The surface this binder covers is mostly helical, with exposed methionine and phenylalanine side chains bordered by aspartates and flanking loops. It belongs to a DUF982 domain-containing protein from Hyphomicrobiales, and the binder is a nanobody that meets it with its three CDR loops and part of its framework.

The target sequence is: MRDSWETPVKVMFNGDTRDSASTMDAADCVFSCCPEESGPVYDTAMRCFAEVFDERQSPTKARDAFVELIESSPSIEIVATR

The starting nanobody is: QVQLVESGGGLVQAGGSLRLSCAASGFTSSKIIIHWYRQAPGKEREWVAAIISGYPSAHYADSVKGRFTISRDNAKNTVYLQMNSLKPEDTAVYYCNVVTQDRDGRVDNYWGQGTQVTVSA

Residues are numbered sequentially along each chain, without an antibody numbering scheme. All structures and binding effects here are computed, and none has been measured. Each candidate is built on the best design so far and compared with it, and its substitutions are kept only if predicted binding improves.

Binder Ile52, in CDR2, rests against target Asp28 and Phe31. Is predicted binding gained or reduced with I52M? It is gained, and Met52 is kept. Methionine touches the same two residues, while binder Tyr55 takes up contact with target Phe31, binder Ala50 loosens from it, and binder His59 reaches target Met46. A flexible, unbranched chain may let its neighbours settle more comfortably.

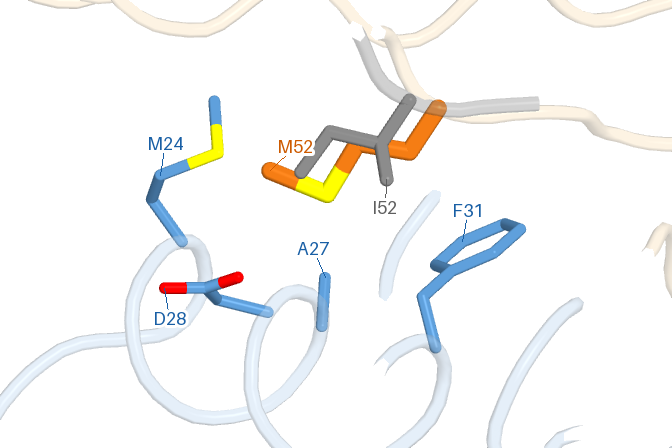
I52M is shown with the old side chain in gray, the new one in orange, and target Met24, Ala27, Asp28 and Phe31 in blue. Each close-up shows one of several predicted models, with close polar atoms joined by dashes; a bond that most other predictions lack is treated as absent in the text.

Arg106, in the binder's CDR3, has no lasting contact with the target. Does R106Y hurt or help modelled binding? Neither, so arginine stays. The tyrosine lies against target Met1 and Arg2, but contacts with a possibly mobile chain end may be worth little.

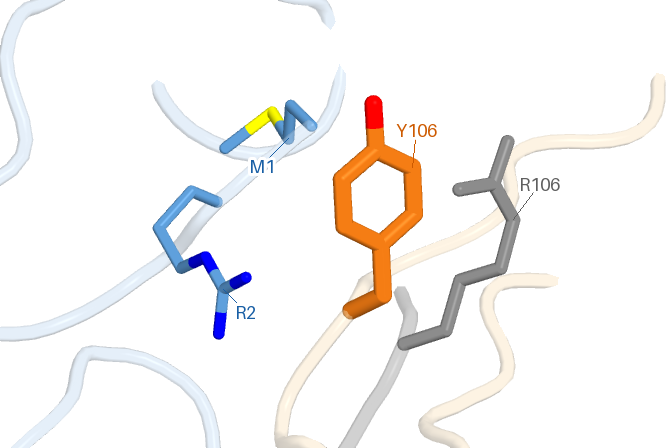
R106Y is shown beside target Met1 and Arg2.

Binder Ser57, in CDR2, sits against target Pro35. Is binding enhanced by S57T? No, it is predicted to be essentially unaltered. Threonine meets the same proline, and its extra methyl group finds no new partner.

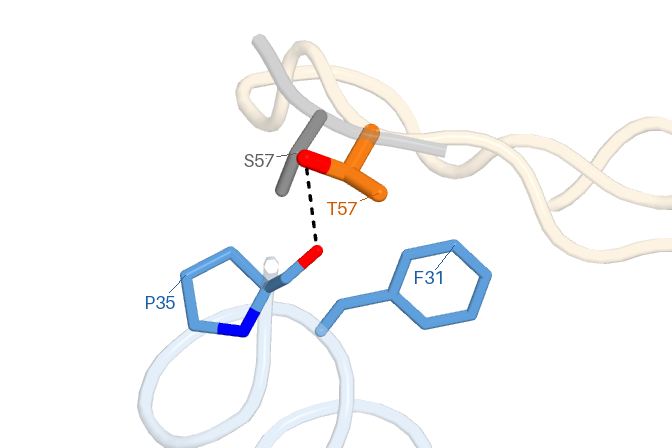
S57T is shown with target Phe31 and Pro35.

Binder Thr100, in CDR3, only grazes target Met24. Following T100I, how does the candidate compare with the best design so far? It is expected to bind comparably. Isoleucine makes no persistent target contact, so the added hydrophobic surface seems to go unused.

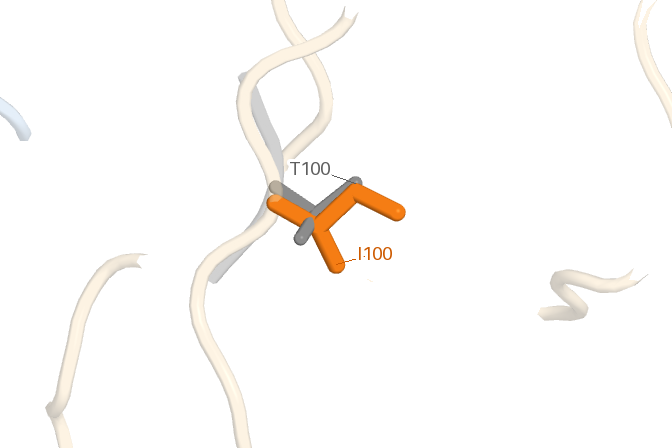
T100I is shown with no target residue near enough to draw.

Next to that threonine, binder Val99 leans on target Phe53. Is binding gained or reduced with V99I+T100L? Neither; the prediction is unchanged. Ile99 still meets Phe53, and Leu100 merely brushes target Met24, so the larger side chains appear to do the same work as the smaller ones.

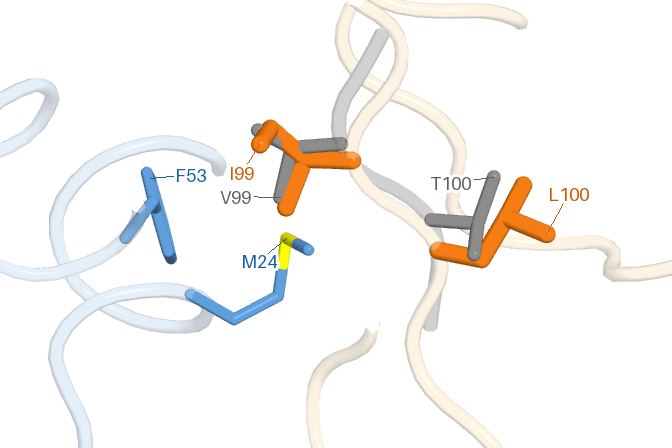
V99I+T100L is shown with target Met24 and Phe53.

Binder Ala50, in CDR2, scarcely reaches target Phe31 and Met46, and binder Arg106 still lacks a steady partner. Does A50M+R106Y hurt or help? It helps predicted binding, and both substitutions are carried forward. Met50 nestles against target Phe31, Met46 and Ala50, while Tyr106 meets target Met1 and Arg2. Binder His35 also gains contact with target Phe53. Since R106Y alone made little difference, the likely cause is methionine filling a hydrophobic space that alanine left open, though a joint effect remains possible.

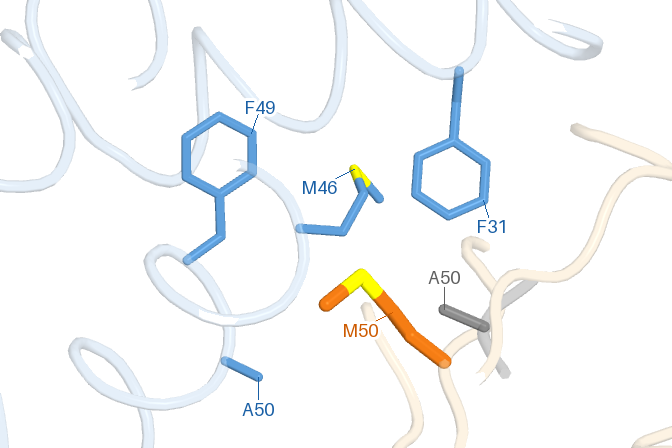
The binder's A50M is shown with target Phe31, Met46, Phe49 and Ala50.

Binder Lys31, in CDR1, lies along target Met24 and forms a salt bridge with target Asp28. Is binding enhanced by K31Y? No, it is predicted to be diminished. Tyrosine holds no steady contact with the target. A rigid, neutral ring apparently cannot replace a chain that offers both a flexible hydrocarbon stem and a positive tip.

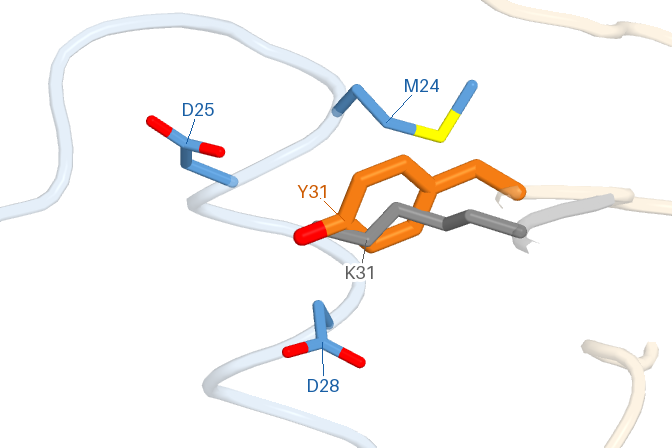
K31Y is shown with target Met24, Asp25 and Asp28.

Binder Gln101, in CDR3, also touches target Met24. How does the candidate compare after Q101N? Its computed binding is comparable. Asparagine keeps the Met24 contact, which suggests that an amide one carbon shorter serves equally well.

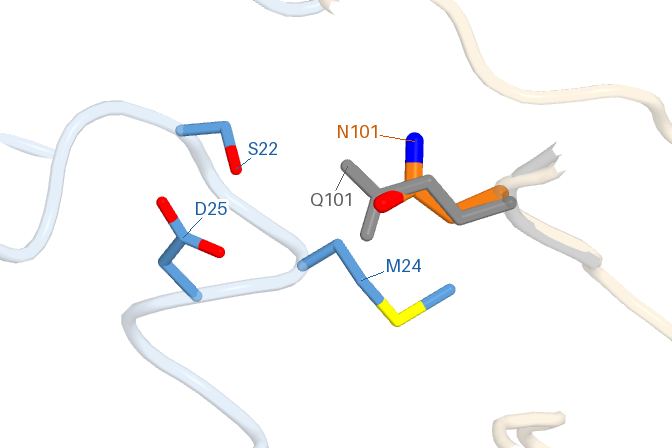
Q101N is shown with target Ser22, Met24 and Asp25.

Binder Ile33, in CDR1, contacts both Met24 and Phe53 of the target. Is predicted binding gained or reduced with I33V? It is reduced. Valine still touches both, but binder Lys31 and Val107 lose their packing against Met24. Removing a single methyl group may loosen the whole cluster around that methionine.

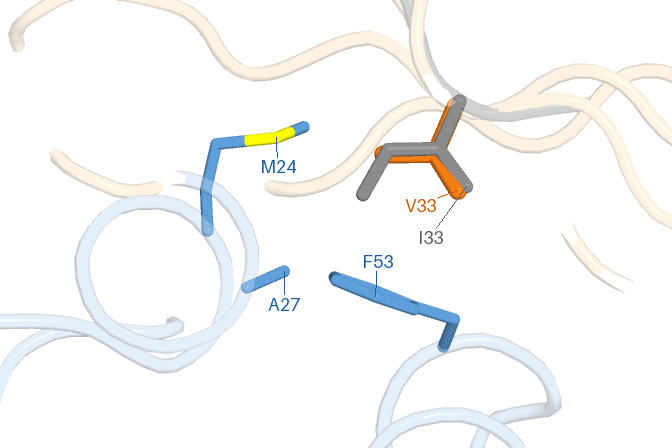
I33V is shown with target Met24, Ala27 and Phe53.

Binder Gly105, in CDR3, shares a backbone-to-backbone hydrogen bond with target Asp3. Does G105S hurt or help modelled binding? Neither. Serine preserves the bond, which needs no side chain, and the loop seems to have room for the small addition.

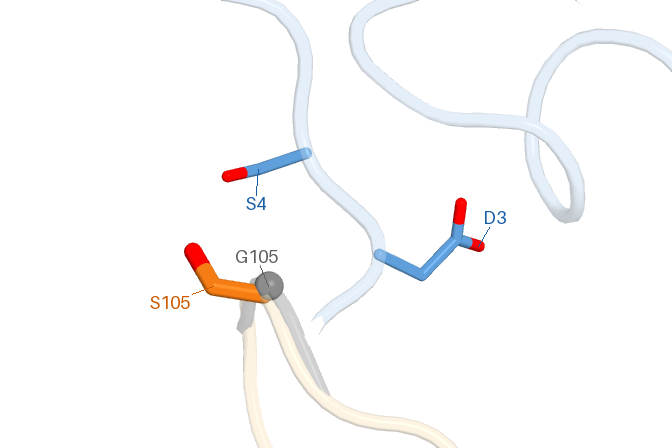
G105S is shown beside target Asp3 and Ser4.

Recall that binder Lys31 engages target Met24 and Asp28, while binder Met50 sits among target Phe31, Met46 and Ala50. Is binding enhanced by K31P+M50A? No, the prediction is weaker binding. Proline keeps neither of the lysine's contacts, and alanine only skims Phe31. Losing the salt bridge and losing the hydrophobic filling could each matter, and this candidate cannot separate them.

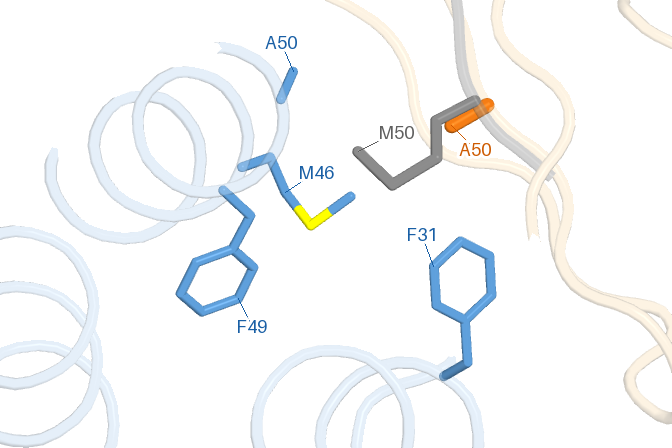
The binder's M50A is shown with target Phe31, Met46, Phe49 and Ala50.

Binder Met52 rests on target Asp28 and Phe31, and binder Asn109, in CDR3, hydrogen-bonds to the backbone of target Phe53. Following M52R+N109M, how does the candidate compare? It is predicted to bind far worse. Arg52 stays against Phe31 and forms a salt bridge with Asp28, but binder Lys31 and Tyr55 lose their bonds to that aspartate. Met109 trades the hydrogen bond for packing against target Met1, Phe53 and Glu55. Arginine may be displacing better partners, although either substitution could be responsible.

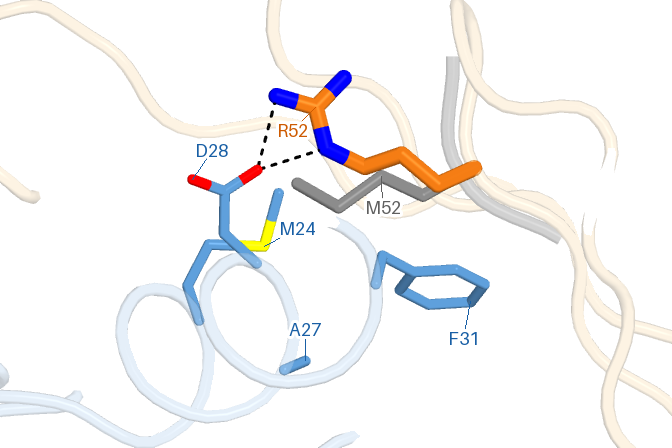
M52R is shown with target Met24, Ala27, Asp28 and Phe31.

Binder Tyr55, in CDR2, hydrogen-bonds to target Asp28 and lies against target Phe31 and Ser32. Is computed binding gained or reduced with Y55N? It is greatly reduced. Asparagine retains only the Phe31 contact, and binder Ser57 comes away from target Pro35. Asparagine can donate hydrogen bonds, but it is probably too short to reach Asp28.

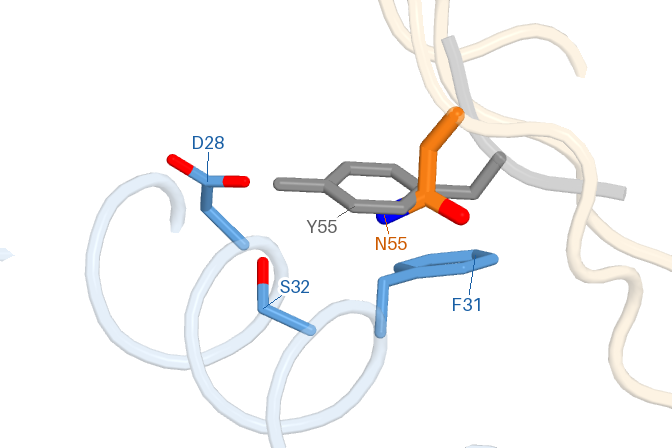
Y55N is shown with target Asp28, Phe31 and Ser32.

Binder His59, in CDR2, touches target Phe31, Tyr42 and Met46, and hydrogen-bonds to that tyrosine. Does H59V hurt or help? It hurts predicted binding. Valine meets the same residues without the hydrogen bond, and binder Trp47 loses contact with Met46. The small, branched side chain may fill this space too poorly to make up for what histidine supplied.

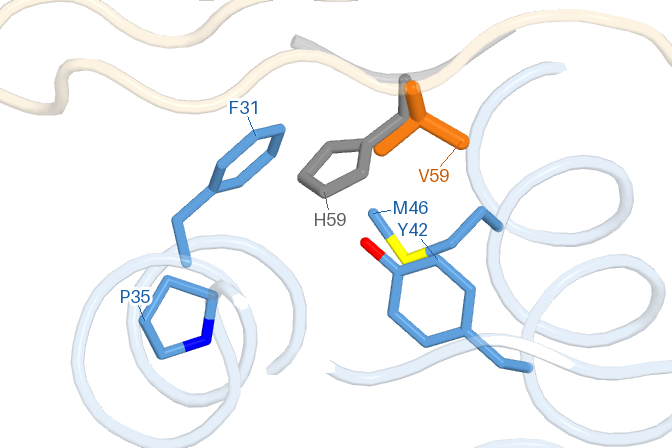
H59V is shown with target Phe31, Pro35, Tyr42 and Met46.

Return to binder Tyr55 and its contacts with target Asp28, Phe31 and Ser32. Is binding enhanced by Y55T? No, it is predicted to be sharply diminished. Threonine has a hydroxyl group, yet makes no stable target contact. Taken with the asparagine result, this suggests that tyrosine's ring matters both for packing and for carrying its hydroxyl out to Asp28.

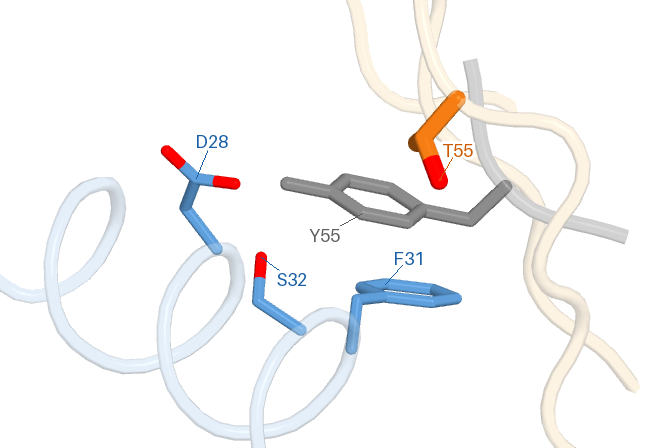
Y55T is shown with target Asp28, Phe31 and Ser32.

Binder Thr100 still makes only glancing contact with target Met24. How does T100V compare with the best design so far? Its modelled binding is about the same. Valine finds no regular partner, although binder Gly105 adds a backbone hydrogen bond with target Ser4. As with isoleucine and leucine, the side chain here seems to lie outside the working interface.

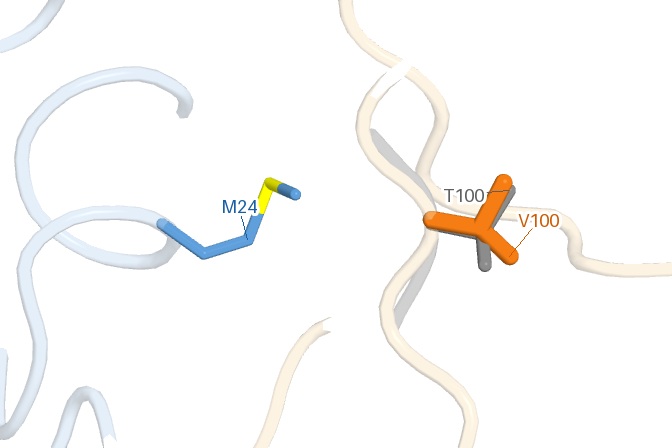
T100V is shown near target Met24.

Consider binder Lys31 again, resting on target Met24 and paired with target Asp28. Is predicted binding gained or reduced with K31R? It is gained, and Arg31 is kept. Arginine preserves both interactions and adds a salt bridge with target Asp25. Its longer reach and broad guanidinium group probably let it span two carboxylates where lysine engaged one.

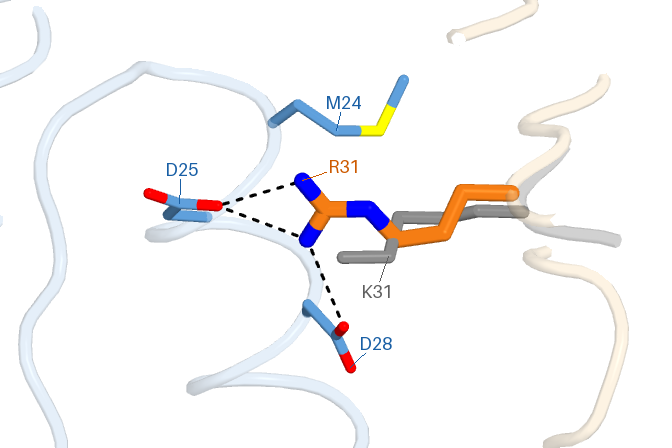
K31R is shown with target Met24, Asp25 and Asp28.

In this updated design, binder His59 touches target Phe31, Tyr42 and Met46 without the earlier hydrogen bond. Does H59L hurt or help computed binding? Neither, so histidine stays. Leucine keeps Phe31 and Met46, leaves Tyr42, and reaches target Val30 and Pro35, while binder Lys65 loses its salt bridge with target Asp43. Gains and losses may cancel. Leucine perhaps fills the space better than valine, though the two were tried in different backgrounds.

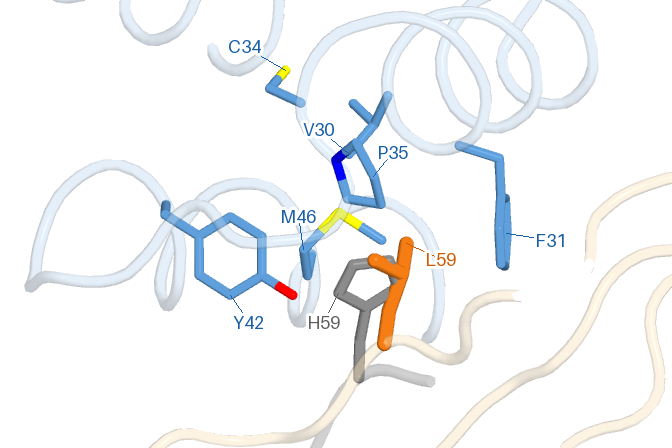
H59L is shown with target Val30, Phe31, Pro35, Tyr42 and Met46.

The best design overall carries K31R+A50M+I52M+R106Y. It is predicted to bind far better than the starting nanobody, and its interface is modelled with confidence.

Its sequence is: QVQLVESGGGLVQAGGSLRLSCAASGFTSSRIIIHWYRQAPGKEREWVAMIMSGYPSAHYADSVKGRFTISRDNAKNTVYLQMNSLKPEDTAVYYCNVVTQDRDGYVDNYWGQGTQVTVSA

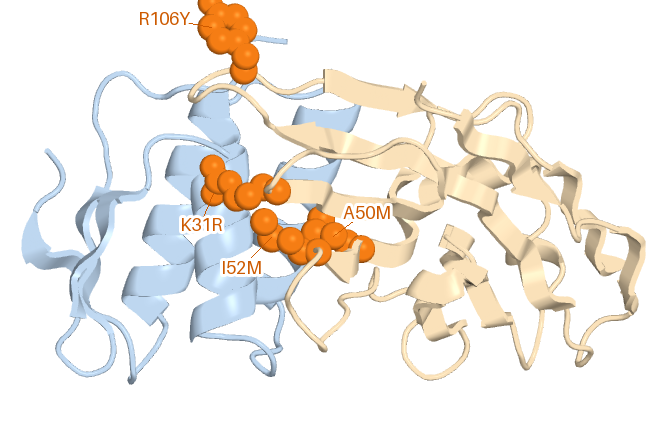
The whole final complex is shown with the target in pale blue, the binder in pale orange, and the side chains that differ from the start as orange spheres.

What, then, does this target want from a binder? The predictions favor well-fitted hydrophobic side chains over target Met24, Phe31, Met46 and Phe53: methionines at binder positions 50 and 52, isoleucine at 33, and histidine or leucine at 59. Along the acidic edge, they favor binder Arg31 spanning target Asp25 and Asp28, with binder Tyr55 both bonding to Asp28 and covering Phe31. Binder positions 57, 99, 100, 101, 105 and 106 tolerate the substitutions tried but show no benefit of their own.

The predictions argue against shrinking binder residues 33, 55 or 59, and against removing the positive charge at 31. Less certainly, because these substitutions came in pairs, they disfavor returning to alanine at 50, crowding target Asp28 with an arginine from 52, or giving up binder Asn109's hydrogen bond to the target backbone.